Sequence variants of a minibinder against a Fido domain-containing protein

The target is a bacterial Fido domain-containing protein: MTWDWIQPSVVYAIHDKQLAEHGGAAGIKDRNLIESALARPQQRATYGNPPPDAADLAAAYAFGIVRNHGFNDGNKRIAWILARLFLALNKCTLQFDQSEAYTTMMSLSAGNLGEQEFAEWLRQRIV

The starting minibinder is: MNWSILFETPEMDAEVERLLDRAAAEARRQEAKGVPLHVALIAALARAFREQRKFLRRERRRQQ

A model of the two together, with the target as the first chain:
Amino acid sequence: MTWDWIQPSVVYAIHDKQLAEHGGAAGIKDRNLIESALARPQQRATYGNPPPDAADLAAAYAFGIVRNHGFNDGNKRIAWILARLFLALNKCTLQFDQSEAYTTMMSLSAGNLGEQEFAEWLRQRIV
Amino acid sequence: MNWSILFETPEMDAEVERLLDRAAAEARRQEAKGVPLHVALIAALARAFREQRKFLRRERRRQQ
């Protein structure tokens, strides 16, 4: 099983570009929390039972970023971008309603939606 | 700006998704030529986010 992973350098570049173009609180609150979040999908792929699919891994990226809160600002934004980018890199097309995606990401960030529930939300929208 | 999750309009939502898909496809073309995927992605995403900014500025002017 071979997945195309999002390297940490890509994540930091995304965050830097978003801050530079849109403003917001500068920088990284805790790099270790970001690195831990980015390791989560690879750990899922290595140890998961049953083995994860693309939706599971995309959800692991998003969940790790929003729950670890490693950036001072933009954690929900980065989480969504990573989930979408992972799916695109791994040949999955997502179709979704924008307002539903917002509500779903708010629930994930607040702890009202679990990682597996978010994975299922994504899975049902992969075409 | 809150484009990342909650794009202001359906047009902005569609534009961001197109830009991310194009960035991924462009990065894949560069990888096929021997560029490491993460290098290709950083370059492609930088272009995509510049285009997003241009799109947002045009859309805001139209909405006045």

All structures and rankings here are computed, and none has been tested by experiment.

1. With L20→N and L41→G, the binder ranks far worse than the starting design, its parent sequence, and has no reliable modelled position. In the parent, L20 of helix 1 rests against target I81, and L41 of helix 2 against target V10 and L89. A polar amide and a missing side chain probably weaken this hydrophobic contact, though their effects cannot be separated.

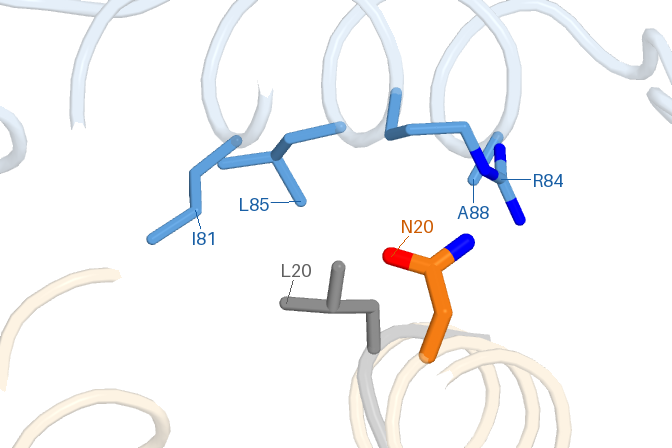
L20→N near target I81, R84 and L85, with the old side chain gray, the new one orange and target residues blue. Each close-up shows one of several predicted models, with close polar atoms joined by dashes; a bond that most other predictions lack is treated as absent in the text.

2. Combining L37→V, F49→L and Q52→M in helix 2 makes predicted affinity fall sharply and leaves the binding mode uncertain. Originally, L37 meets target D4, F49 spans target I14, K17 and Q18, and Q52 only grazes target Q18 and H22. Shrinking the first two side chains may leave too little surface buried.

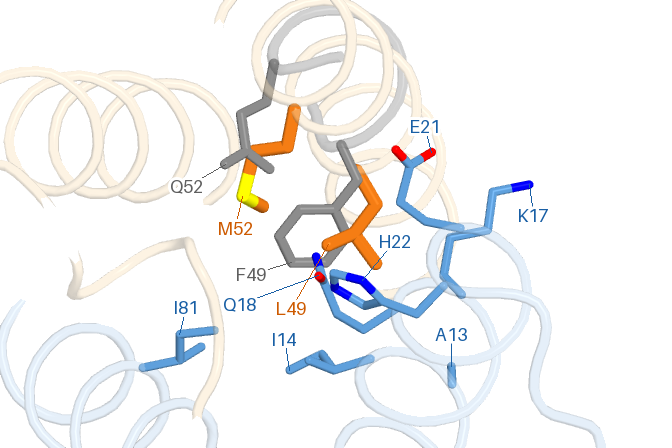
F49→L and Q52→M near target I14, K17, Q18 and H22.

3. The variant carrying E17→F, R29→K and A44→G ranks worse. In helix 1, F17 still touches target R84 but lacks glutamate's salt bridge to it and contact with target F96. Binder S4 also leaves target R77. Positions 29 and 44 make no lasting target contact, but glycine could destabilize helix 2, so the loss cannot be assigned to F17.

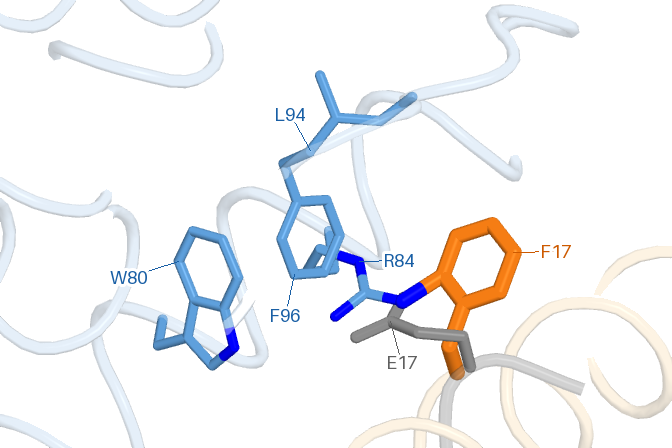
E17→F near target W80, R84 and F96.

4. S4→A, in the binder's N-terminal loop, leaves the ranking about the same. Serine's contact with target R77 disappears, while binder F7 gains contacts with target R77 and I81, perhaps in compensation. The parent sequence stays.

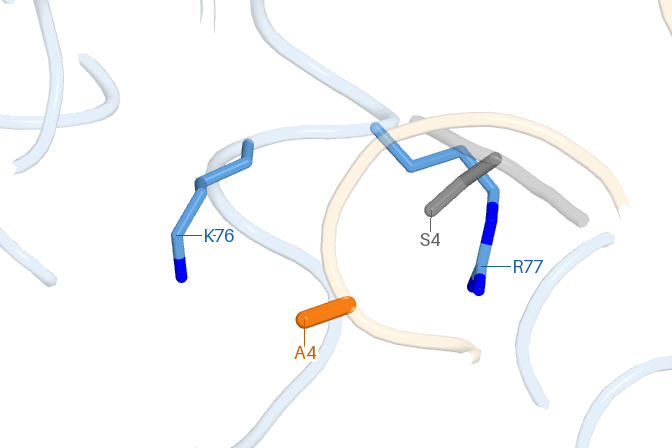
S4→A beside target K76 and R77.

5. On changing E17→R, predicted affinity falls steeply. Glutamate pairs with target R84 and lies against target F96, whereas the arginine variant cannot be placed with confidence. The likely cause is charge reversal, which turns attraction to R84 into repulsion.

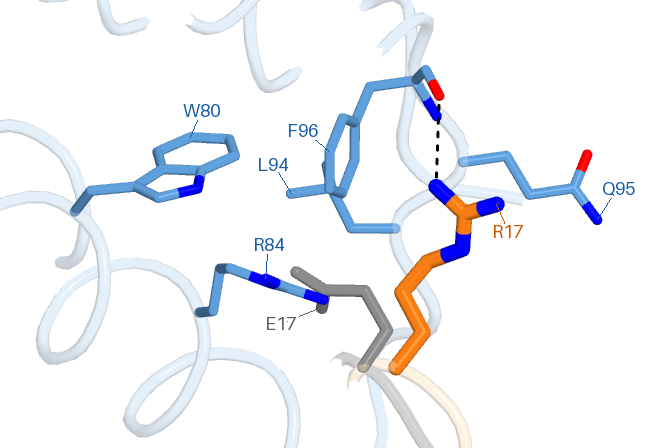
E17→R near target W80, R84 and F96.

6. L41→R ranks far worse, and no dependable complex emerges. Leucine suits the nonpolar side chains of target V10 and L89. Arginine would bring a long, charged group into that patch, probably at a high cost in lost hydration.

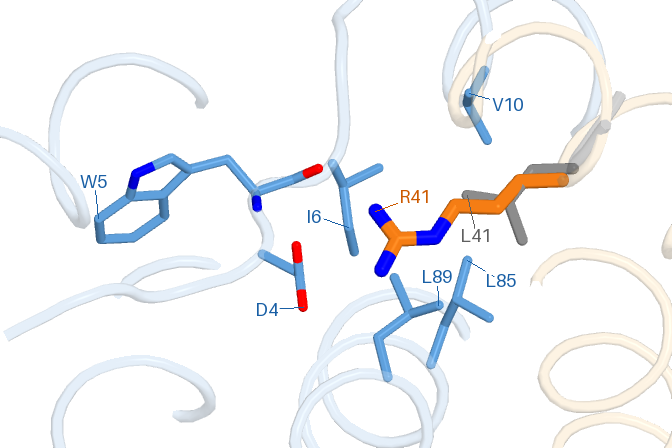
L41→R among target V10, L85 and L89.

7. Together, L6→G, A24→L and F49→L cause a large fall in predicted affinity, with the binder's placement unresolved. In the parent sequence, loop residue L6 brushes target Y102, A24 of helix 1 sits against target A88, and F49 covers target I14, K17 and Q18. Crowding at 24 and loss of the ring at 49 are both plausible causes, but neither is isolated.

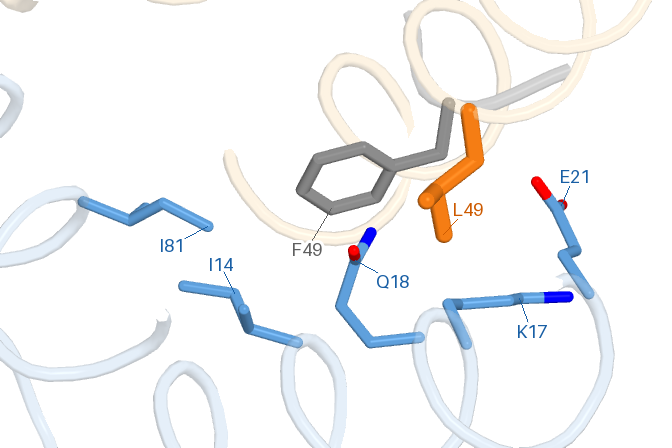
F49→L near target I14, K17 and Q18.

8. The loop change I5→E ranks worse. Isoleucine has only marginal contact with target R77. The variant gains a backbone hydrogen bond there, but binder S4 loses its contact with the same arginine. No salt bridge appears, so the added charge may contribute little.

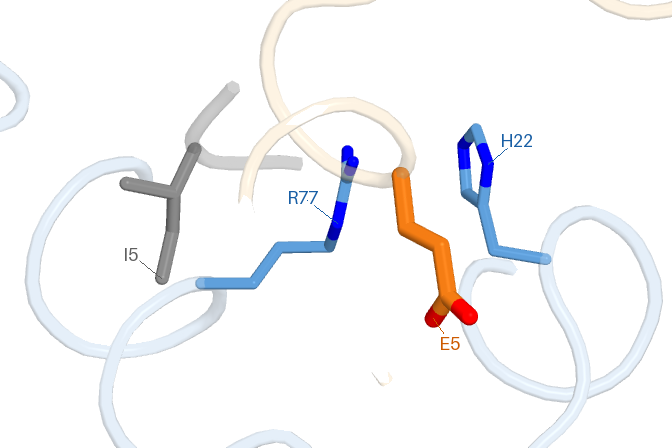
I5→E beside target H22 and R77.

9. With W3→Y, predicted affinity rises, and the variant becomes the parent sequence. Tryptophan lies against target Q18, H22 and R77, whereas tyrosine holds no steady contact. Binder L6 gains a backbone hydrogen bond to target R77 as binder S4 loses touch with it. The smaller ring may let the loop rearrange, but the contacts do not clearly explain the gain.

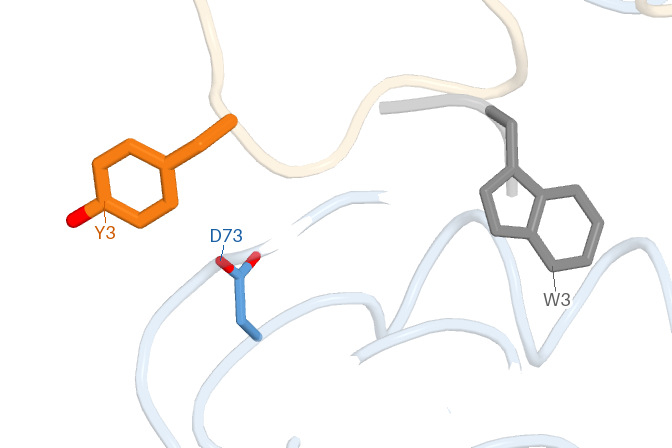
W3→Y with target D73.

10. L37→E ranks far worse than the new parent sequence and yields no trustworthy arrangement of the two chains. Leucine, early in helix 2, touches target D4 and L89. Glutamate probably both repels the aspartate and makes a poor partner for the target leucine.

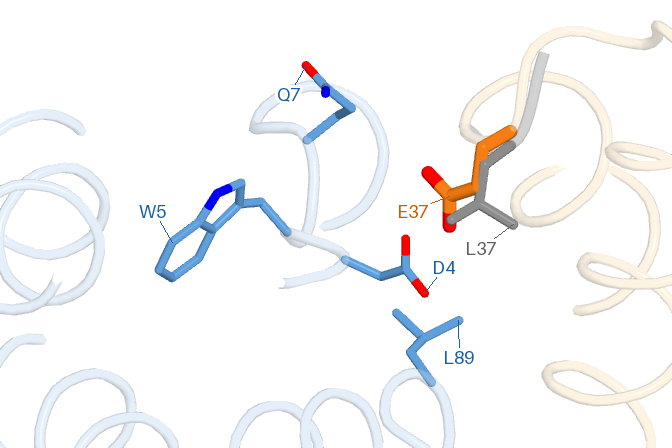
L37→E near target D4, W5 and L89.

11. F7→H ranks better and is carried forward. In this parent sequence the loop phenylalanine has no stable partner, while histidine settles against target H22. Binder L20 also gains contact with target R84. The smaller, more polar ring may help seat the loop in this background.

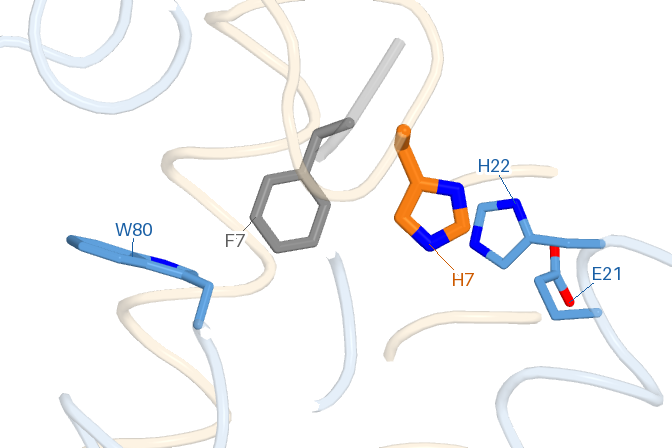
F7→H near target E21, H22 and W80.

12. When H7→F accompanies F49→Y, predicted affinity falls. Position 7 still meets target H22, while position 49 keeps target K17 and exchanges target I14 for E21. Binder R28 loses its hydrogen bond to the backbone of target L89 and approaches the like-charged target K91, and binder E17 and L20 each lose an interaction with target R84. Undoing the previous change may explain the fall, so the tyrosine's effect is unclear.

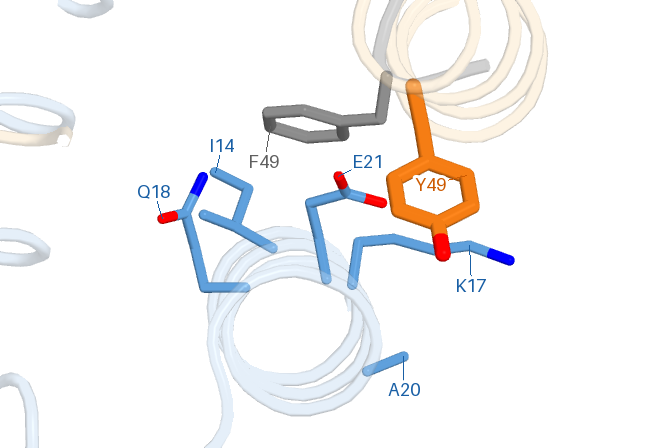
F49→Y near target I14, K17 and E21.

13. Q63→R makes little difference to the ranking, and the parent sequence is retained. Neither side chain, at the far end of helix 2, engages the target consistently.

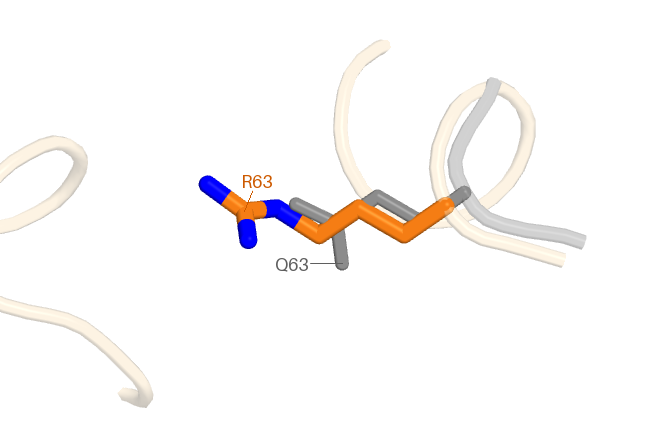
Q63→R, with no target residue close enough to be drawn.

14. Pairing E17→F with F49→Y raises predicted affinity, and both enter the parent sequence. F17 gives up glutamate's salt bridge and hydrogen bonds but lies against target W80, I81 and R84, whose ring and aliphatic surfaces can suit an aromatic partner. Y49 keeps target K17 and loses I14. Binder Y3 and P10 reach target Q98, while binder D21 loses its salt bridge to target R84. Each change has appeared in a lower-ranked combination, which suggests that the accompanying residues matter.

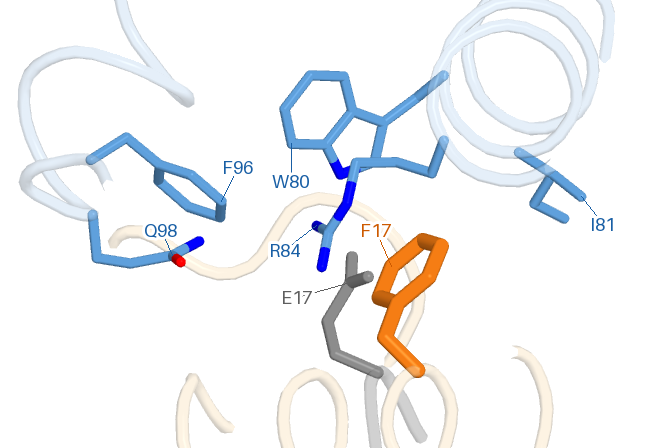
E17→F among target W80, I81 and R84.

15. T9→S with Y49→F ranks far worse. Loop position 9 has no regular target partner in either form, and F49 regains target I14 while keeping K17. Elsewhere, some contacts form, but binder L6 loses a backbone hydrogen bond to target H22, and binder F17 and L20 part from target I81 and L85, respectively. A hydroxyl at 49 or threonine's influence on loop shape may matter, though the contacts hardly explain so large a fall.

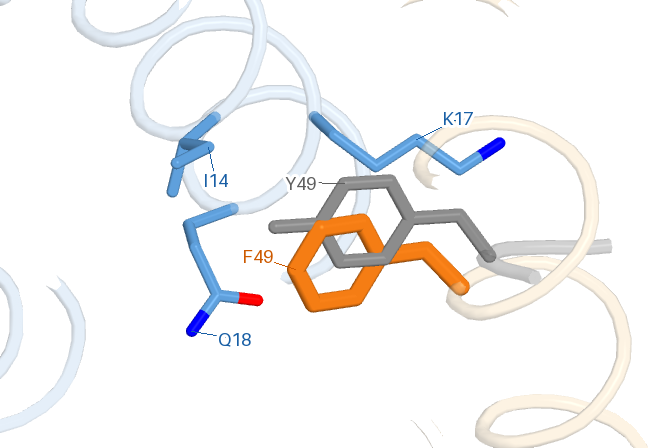
Y49→F beside target I14, K17 and Q18.

16. F17→L lowers predicted affinity. Leucine keeps target W80 and R84 but trades target I81 for F96. Binder L20 picks up I81 and binder D21 recovers its salt bridge to R84, without making up the difference. The broad, flat ring seems to fit here better than a branched chain.

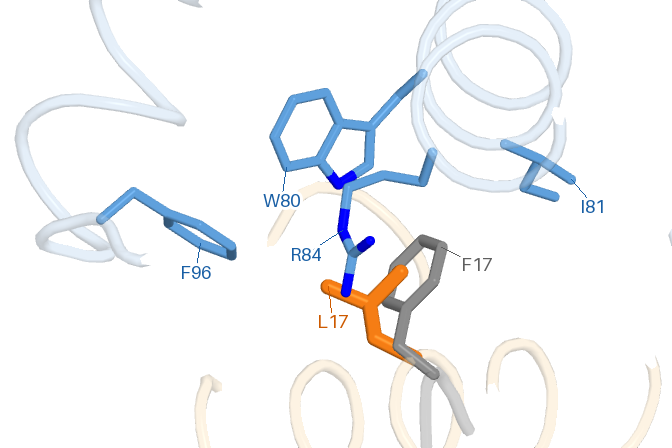
F17→L near target W80, I81, R84 and F96.

17. The combination of H7→F, E31→R and Q63→R ranks better and becomes the parent sequence. In helix 1, E31 puts a negative charge near target D4, and R31 replaces that repulsion with a salt bridge. Position 7 touches target E21 and H22 with either ring, and position 63 remains unengaged. The charge reversal is the likeliest source of the gain, although it is not tested alone.

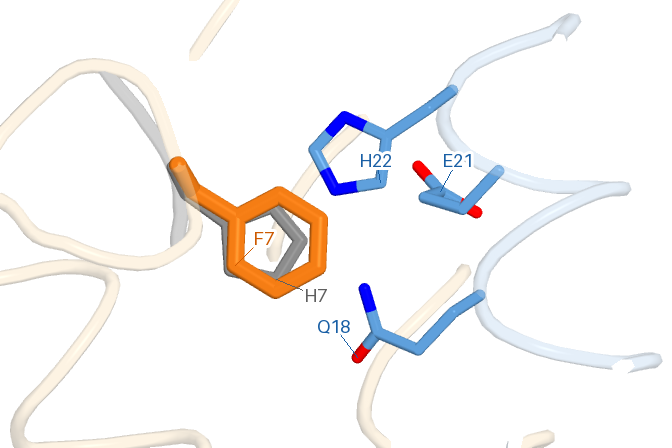
H7→F near target Q18, E21 and H22.

18. With R60→N, the binder ranks worse. Arginine, late in helix 2, forms a salt bridge with target E21, whereas the shorter, neutral asparagine finds no steady partner. Binder L56 also loses contact with E21, suggesting that the charge pair holds this end of the helix against the target.

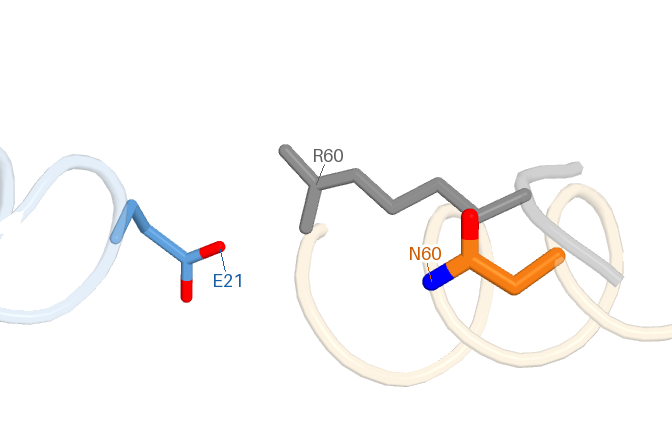
R60→N with target E21.

19. H38→Y leaves predicted affinity essentially level and is not kept. Either ring at this helix 2 position rests on target Q7. Binder R28 shifts its hydrogen bond from the backbone of target A88 to that of L89 and gains a salt bridge with target D4, but nears the positive charge of target K91. These effects may cancel.

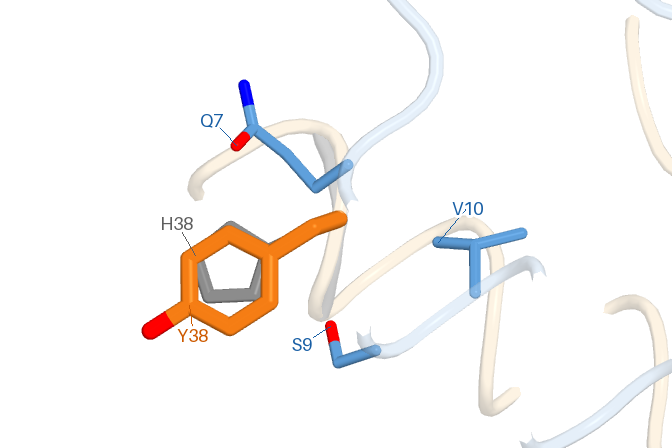
H38→Y beside target Q7, S9 and V10.

The best design overall is variant 17, which carries W3→Y, E17→F, E31→R, F49→Y and Q63→R. It ranks far better than the start and has a confidently predicted interface. Its sequence is: MNYSILFETPEMDAEVFRLLDRAAAEARRQRAKGVPLHVALIAALARAYREQRKFLRRERRRRQ

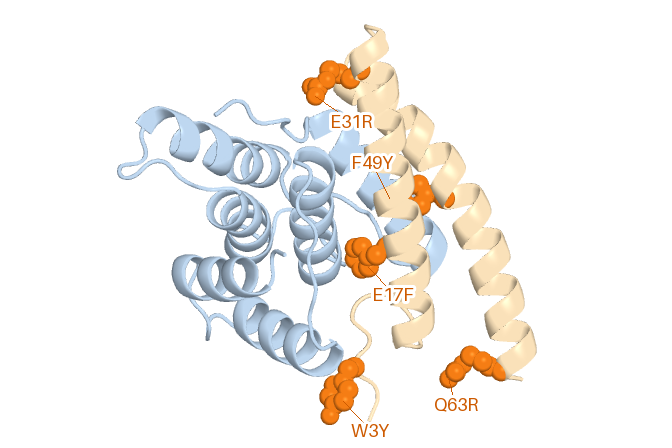
The final complex, with the target pale blue, the binder pale orange and side chains that differ from the start as orange spheres.

The predictions favor a hydrophobic center: binder F17 against target W80, I81 and R84, L20 against target R84 and L85, a small A24 against target A88 and L89, and L41 against target V10, L85 and L89. Binder I42 and L45 extend this surface over target V10 and I14. Phenylalanine outranks leucine at binder position 17, and the best-ranked variants pair it with Y49 against target K17, although the evidence for tyrosine comes only from combined changes.

Around that center, the predictions favor complementary charges, with binder R31 facing target D4 and binder R60 facing target E21. In the loop, tyrosine outranks tryptophan at position 3, and the final model places Y3 against target Q98, S99 and Y102, and I5 against target W80, A101, Y102 and M105. Binder positions 4, 38 and 63 tolerate the changes tried, and position 7 accommodates histidine or phenylalanine. The changes to avoid are arginine at binder position 17 or 41, glutamate at 5 or 37, and loss of the positive charge at 60.